The target was ribosome-binding factor A from the Parcubacteria group.

Target sequence: MKTTKAEKMREAIRHAAAEFMAEASNRTSLVTVTNVHLAKRGDSATVLITVFPDDKEKEALEFASRQGGALRDFISKRISLQRVPYISFALDVGEKNRQKLDELSNS

Starting binder: QRNREIYRKFLEQLSLMEDYVERLKKSGLSKEELRRELRRLYRQFKSFFQTFLEILEEREGGEGEEEKEEIIPRFNSLLKDFRRLIELS

Predicted complex (target, then binder):
């Protein structure tokens, strides 16, 4: 398997974000990091999350979004990067779309 | 220390997952709805456990060993619950 510098950075950010979210977890919802999308220039990264239960998604995303600066600091202390990207959070809609298509196919 | 604290967070998340499994069992949802919700929760559980295993590989040491030794059996017990409930429902 061939791993680029960008892929190594993406995975490092995913791993740090997963650890950070585990440490920052609350008792109202379950939040999991599923993926990270790194911008082509490497200056920003979008951390994708899933949330259980569904009715807690908005609250969880708002909480995670407030943690962007703290996550960036966490990454800077754990990963030797020349420049730590700006961090944002979004719901993993790809997983939801796959589930929706599966439901339509199997109904 | 940091190891102990992160393991305590994993224990809290395990308790929350266990609580949700029990709530779903008592929810009065149809069998189909129950199975769907359990599968969603199971996906969270798998991702959560994978994160725990990754952290475990990085962190070597004696602190939090008591918490760590509690986590693994509870993950295994919860995994059995998921398999039984999803297969039977």
């Amino acid at each position: 398997m061939k791993t680029t510098k960008a892929e190594k950075m993406r995975e490092a950010i995913r791993h740090a974000a997963a650890e950070f979210m585990a440490e920052a977890s609350n008792r109202t919802s379950l939040v999991t990091v599923t993926n990270v999308h790194l911008a082509k220039r490497g200056d920003s990264a979008t951390v994708l999350i899933t949330v259980f239960p569904d009715d807690k998604e908005k609250e969880a995303l708002e909480f995670a979004s407030r943690q962007g600066g703290a996550l960036r600091d966490f990454i800077s202390k754990r990963i030797s990067l020349q420049r730590v990207p700006y961090i944002s959070f979004a719901l993993d809609v790809g997983e939801k779309n796959r589930q929706k298509l599966d439901e339509l196919s199997n109904s | 220390q940091r190891n102990r604290e992160i393991y305590r967070k994993f224990l809290e998340q395990l308790s929350l997952m266990e609580d949700y499994v029990e709530r779903l069992k008592k929810s009065g949802l149809s069998k189909e709805e129950l199975r769907r919700e359990l599968r969603r929760l199971y996906r969270q559980f798998k991702s959560f456990f994978q994160t725990f295993l990754e952290i475990l590989e990085e962190r070597e040491g004696g602190e939090g060993e008591e918490e760590k030794e509690e986590i693994i059996p509870r993950f295994n017990s919860l995994l059995k619950d998921f398999r039984r409930l999803i297969e039977l429902s």

All structures and binding effects described here came from computation, not experiment.

The first step combined Y20D, R40I and I55V. The binder's Tyr20 had packed against the target's Phe52 and Pro53 and hydrogen-bonded to its Thr28 backbone. Arg40 had met the target's Phe52 and Asp54, and Ile55 its Glu19. After these edits, predicted affinity fell far below that of the parent sequence, the best design so far. No reliable pose emerged; losing both an aromatic ring and a salt bridge around Phe52 may have contributed.

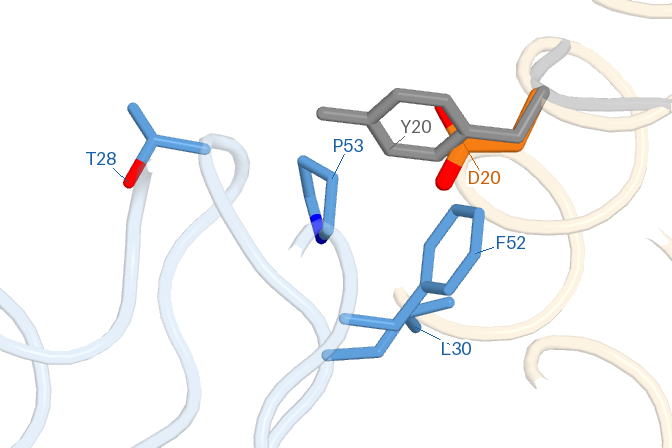
Y20D, overlaid on the parent's pose, near target Thr28, Phe52 and Pro53, with the old side chain gray, the new orange and target residues blue. In every panel, a dashed line is a polar contact in that particular model; the text goes by what most predictions agree on, which may be fewer bonds.

Next came K9L, T51I and I55N, at residues lying against the target's helical Glu23, Ala18 and Glu19, respectively. Were the binder to take these on, the expected result would be a large loss of binding. The complex could not be modelled confidently, although leucine may have suited acidic Glu23 less well than lysine.

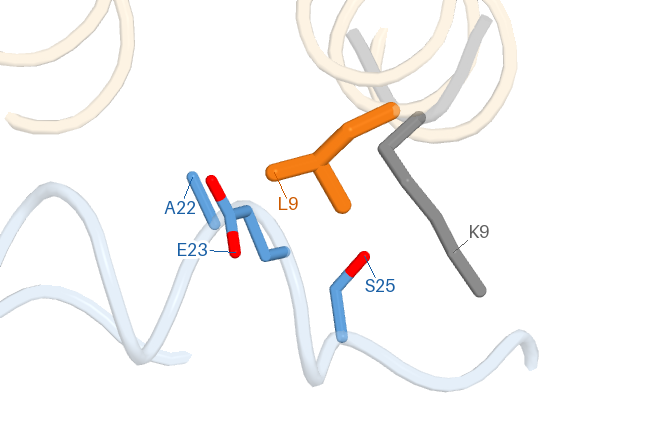
K9L, overlaid on the parent's pose, near target Ala22, Glu23 and Ser25.

R40Q, L41F and S47D altered the binder's second helix, where Arg40 and Leu41 touched the target's Phe52 and Ser47 its Thr32. Judged against the parent sequence, they conferred greatly diminished predicted binding. The pose was uncertain, but glutamine could not have preserved the salt bridge to target Asp54.

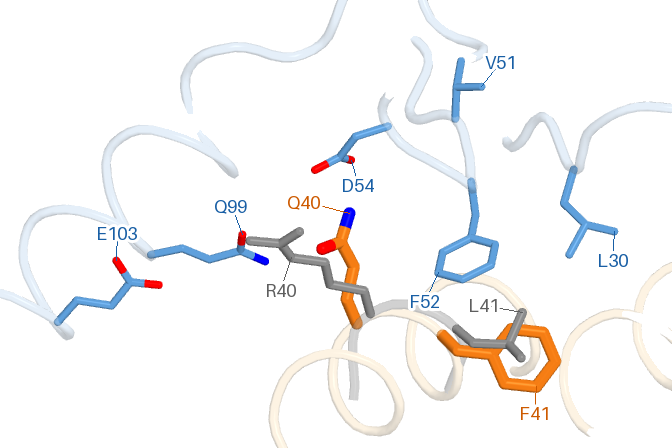
R40Q and L41F, overlaid on the parent's pose, near target Phe52 and Asp54.

F10M, E12L and L41E replaced a ring resting on the target's Ala22, an acid paired with its Arg27 and the leucine against its Phe52. The variant showed sharply reduced binding in the prediction. No dependable pose was found; placing a charge against the hydrophobic Phe52 was one plausible cost.

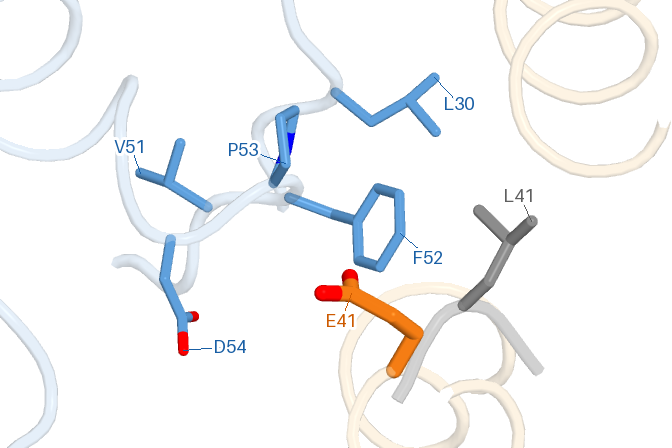
L41E, overlaid on the parent's pose, near target Leu30, Phe52 and Asp54.

The following step joined R40H and T51I with Q44R. The binder's Gln44 had hydrogen-bonded to the target's strands, through the Thr32 and Thr50 side chains and the Leu30 and Thr50 backbone. Together, the edits were predicted to strongly disfavor complex formation. The placement was unreliable, but arginine probably could not reproduce an amide's combination of donor and acceptor.

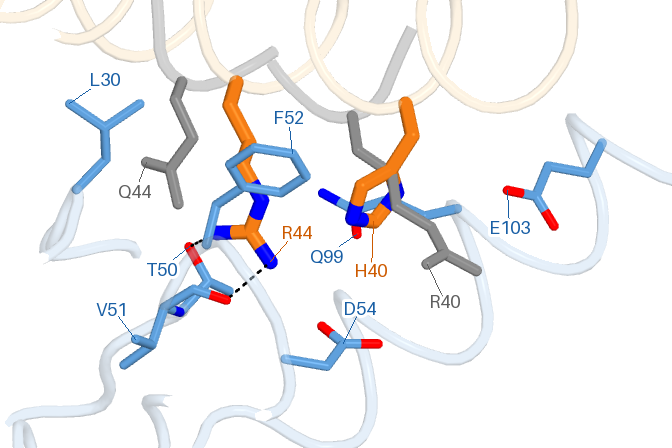
Q44R and R40H near target Thr50, Phe52 and Asp54.

I6H, K9N and Q13S changed the binder's first helix. Ile6 and Lys9 had rested on the target's Glu23, while Gln13 reached its Ser25 and Asn26 backbone. After these edits, the binder showed a loss in predicted affinity. His6 hydrogen-bonded to Glu23, but Asn9 and Ser13 only grazed the target, suggesting that they were too short.

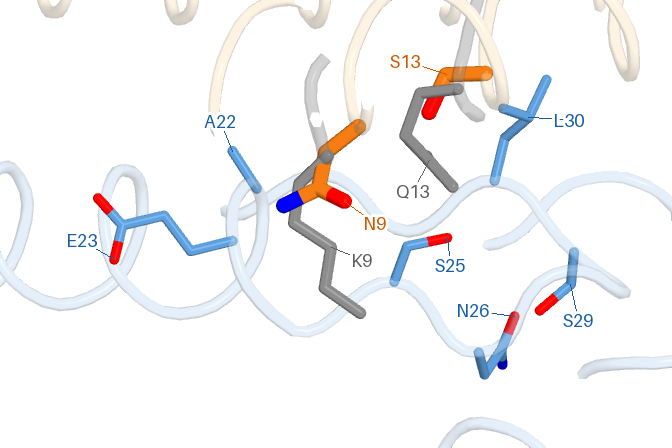
Q13S and K9N near target Glu23, Ser25 and Asn26.

Q13L, L24P and Q44V replaced both hydrogen-bonding glutamines and a leucine that just brushed the target's Phe52. With these, the modelled result was a large loss of binding. There was no trustworthy pose. Aliphatic side chains cannot form the glutamines' hydrogen bonds, and proline may have disrupted the first helix.

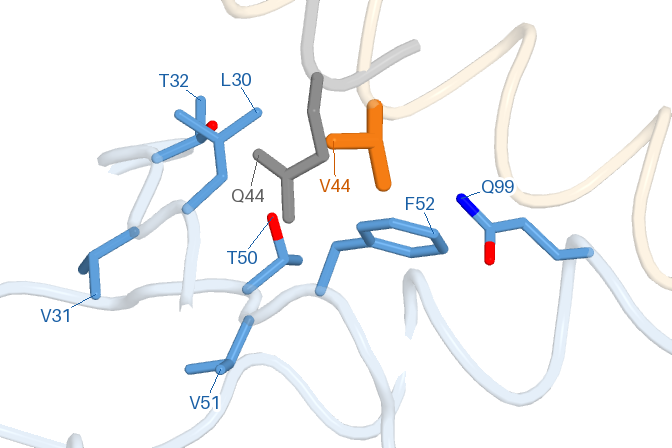
Q44V near target Leu30, Thr32 and Thr50.

K9Y, E12D and L41A revisited the binder's contacts with target Glu23, Arg27 and Phe52, respectively. Relative to the parent sequence, they conferred diminished predicted binding. The pose remained uncertain, though alanine presumably covered less of Phe52 than leucine had.

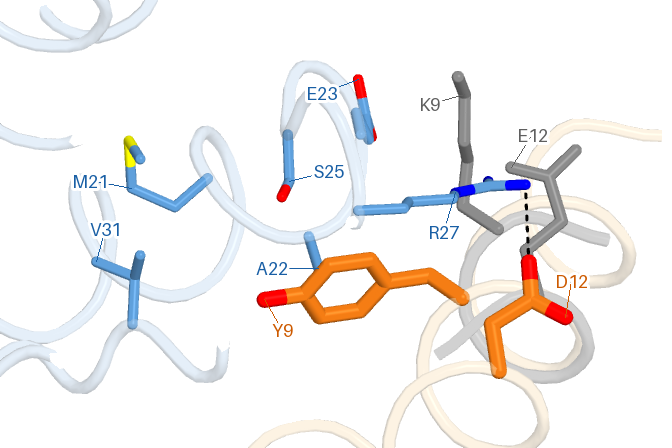
K9Y and E12D near target Glu23, Ser25 and Arg27.

Another step combined Q44F, R59F and S77K. Besides Gln44, it replaced Arg59, a loop residue paired with the target's Glu19 and Glu23, and Ser77, which had no steady contact. This variant showed reduced computed binding. Phe44 packed broadly across the target's strands, Phe59 scarcely reached Glu19, and Lys77 made no lasting contact. The added packing apparently did not repay the lost hydrogen bonds and salt bridges.

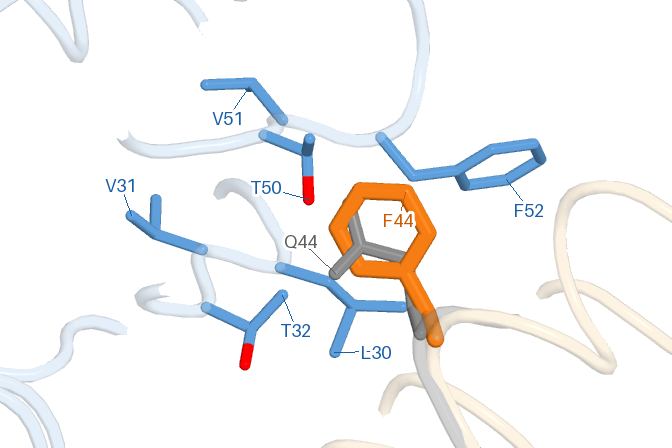
Q44F near target Leu30, Thr32, Thr50 and Phe52.

E12I, Y20N and R43P affected residues touching the target's Arg27, Phe52 and Gln99, respectively. They were expected to disfavor complex formation heavily. No confident structure resulted; loss of the Tyr20 ring and a proline within the second helix were both possible causes.

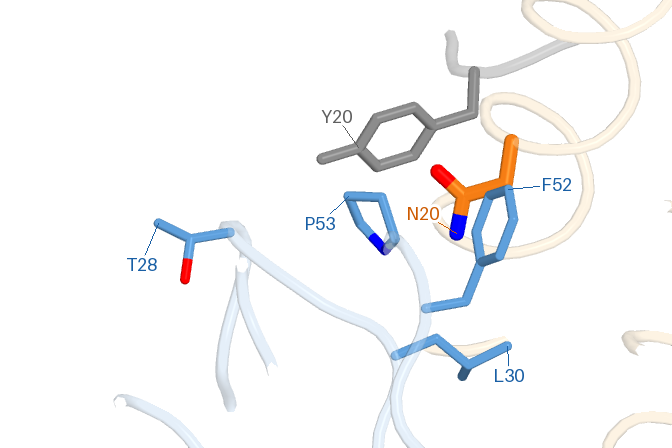
Y20N near target Thr28, Phe52 and Pro53.

R2Y, I6L and R40K came next. The binder's Arg2 had no steady contact, Ile6 touched the target's Glu23, and Arg40 its Phe52 and Asp54. After these edits, the binder showed a large gain in predicted affinity, and the variant became the parent sequence. Tyr2 packed on target Glu19 and Glu23 and hydrogen-bonded to Glu19, while Leu6 spread across Glu19, Ala22 and Glu23. Lys40 kept arginine's contacts and added a salt bridge to target Glu103. Fuller coverage of the target helix and the retained positive charge probably helped, though no edit was tested alone.

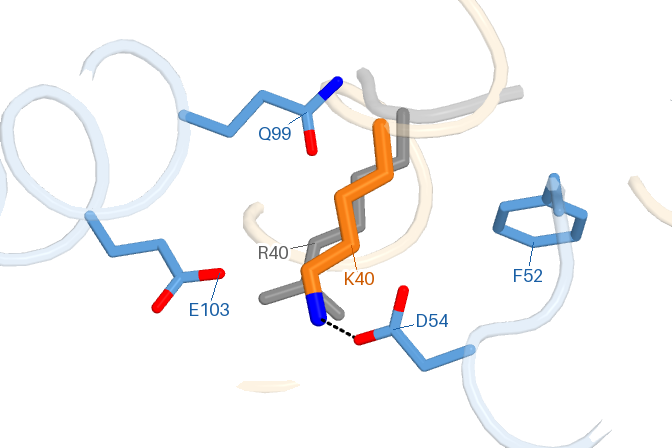
R40K near target Phe52, Asp54 and Glu103.

In this new parent, Y20T, F48N and E58S replaced the tyrosine beside target Phe52, a phenylalanine on its Leu30 and a glutamate hydrogen-bonded to its His15. Were the binder to adopt them, predicted binding would fall steeply. The pose was unresolved, but exchanging both rings for small polar groups likely eroded hydrophobic packing.

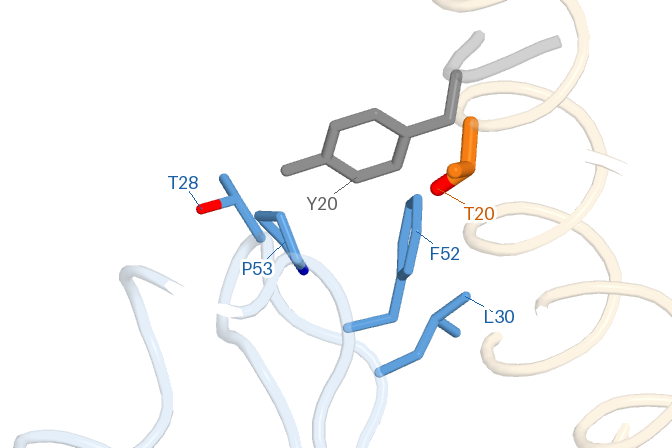
Y20T near target Leu30, Phe52 and Pro53.

The next edits were K9Q, R43K and Q44K. The binder's Lys9 now also bonded to the target's Ser25 backbone, Arg43 paired with its Asp102, and Gln44 still bonded to its Thr32 and Thr50. Judged against the parent sequence, the set conferred much weaker predicted binding. No reliable pose formed; lysine, which cannot accept hydrogen bonds, was probably a poor substitute for Gln44.

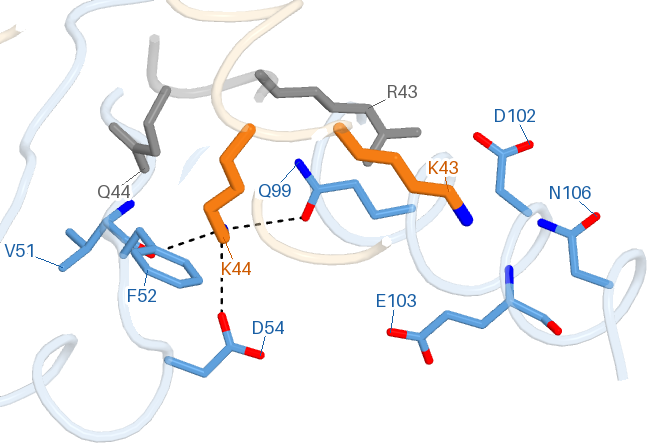
Q44K and R43K near target Phe52, Gln99 and Asp102.

E12W, T51S and E58H changed a glutamate by now only skimming target Arg27, the threonine on its Ala18 and the glutamate bonded to its His15. The variant showed greatly reduced modelled binding. Trp12 packed on Arg27, but Ser51 lost steady contact and His58 hardly touched His15. A loosened hold on the target helix may have outweighed the tryptophan's packing.

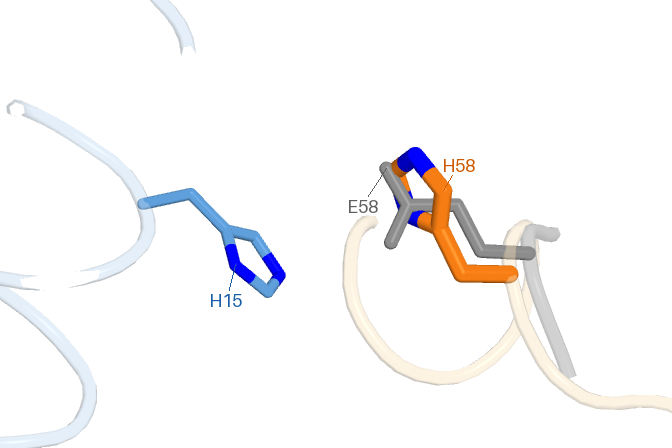
E58H near target His15, with the old binder overlaid on the new pose.

E12M, L16Q and R43E involved that same glutamate, a leucine nestled against the target's Arg27, Ser29 and Leu30, and the arginine paired with its Asp102. In the prediction, they strongly disfavored complex formation. The pose was in doubt, but a polar group beside Leu30 and a reversed charge near Asp102 could both have hurt.

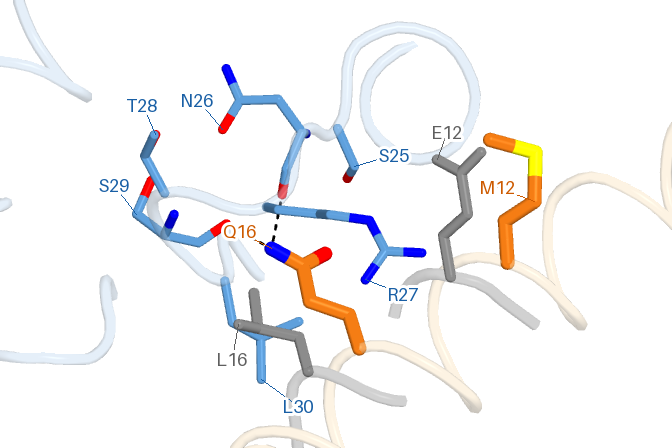
L16Q and E12M near target Arg27, Ser29 and Leu30.

The next step made E5R, R39K and L56V. Of these binder residues, only Arg39 had touched the target steadily, at Asn106. After the edits, predicted affinity rose, and all three were carried into the parent sequence. Arg5 formed a salt bridge with target Glu23, whereas Lys39 and Val56 made no steady contact. Turning an acid into a base beside this acidic patch was the likeliest explanation, although it was not isolated.

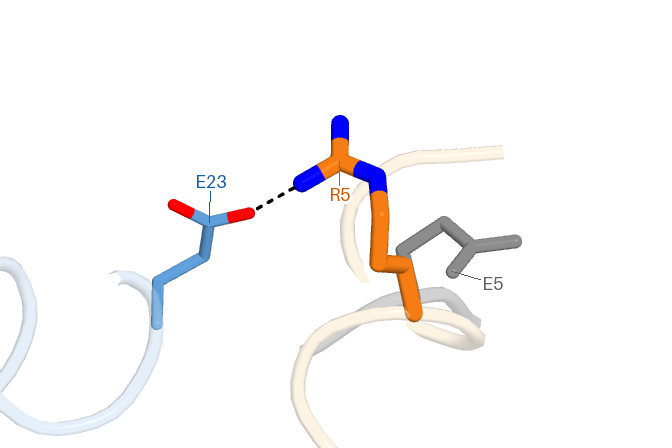
E5R near target Glu23.

E18R was then combined with Q44F and R59F. The binder's Glu18 had no steady contact, Gln44 bonded to the target's strands, and Arg59 paired with its Glu19. With these edits, the expected result was a loss of binding. Arg18 found no partner, Phe44 again packed widely, and Phe59 only brushed Glu19. The repeated decline suggested that at least one of the two replaced polar residues mattered.

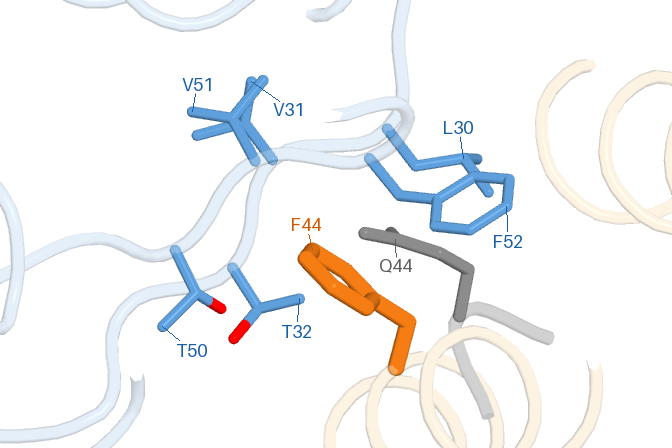
Q44F near target Thr32, Thr50 and Phe52.

D19E, T51N and E66D changed the threonine on the target's Ala18 and two acids without steady contacts. Judged against the parent sequence, they conferred essentially no change in predicted binding and were not kept. The binder's Glu19 paired with target Arg27, and Asn51 held Ala18 while bonding to the target's Val33 backbone. Asp66 remained without a partner. The binder's Glu54 lost its hydrogen bond to target His15, perhaps offsetting the additions.

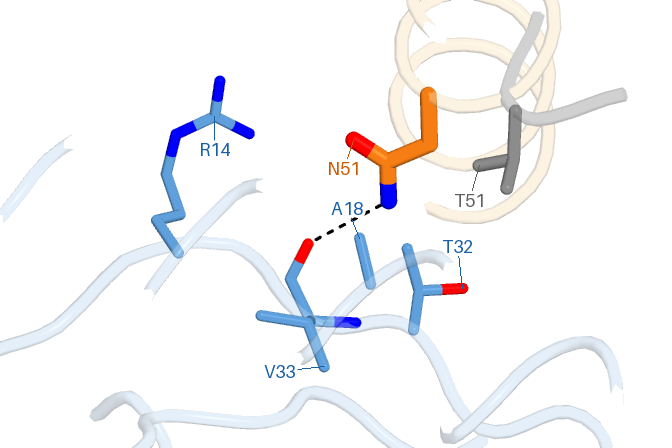
T51N near target Arg14, Ala18 and Val33.

The best design overall carried R2Y, E5R, I6L, R39K, R40K and L56V. It had a confidently modelled interface and was predicted to bind far better than the start.

Final binder: QYNRRLYRKFLEQLSLMEDYVERLKKSGLSKEELRRELKKLYRQFKSFFQTFLEIVEEREGGEGEEEKEEIIPRFNSLLKDFRRLIELS

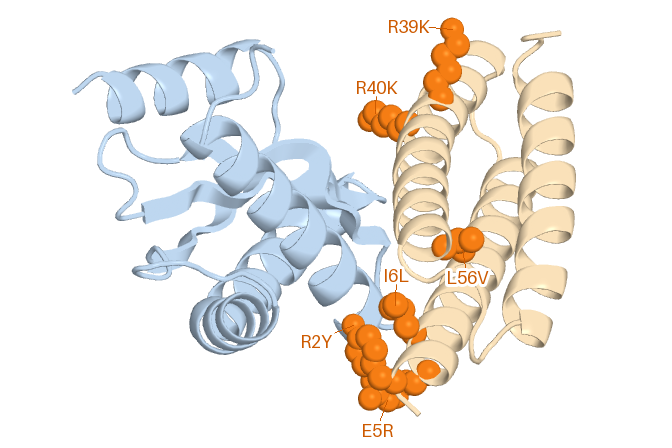
The final complex, with the target pale blue, the binder pale orange and side chains differing from the start as orange spheres.

The predictions favored a binder that covered both the target's helix and its neighboring strands, with the caution that every edit was assessed in a group. Against the target's Glu19, Ala22 and Glu23, they favored packing from Tyr2, Leu6 and Phe10, flanked by positive Arg5, Lys9 and Arg59. Around the target's Leu30 and Phe52, they favored the hydrophobic Leu16, Tyr20 and Leu41, with Lys40 reaching target Asp54. Gln13 and Gln44 supplied amides for the target's loop backbone and strand threonines, and Glu54 and Glu58 met its His15. Position 51 accommodated threonine or asparagine against target Ala18.

The predictions argued against replacing Gln44, putting small polar residues at position 20, shortening the side chains at 9 and 13, removing the positive charge at 40, or introducing proline into the binding helices.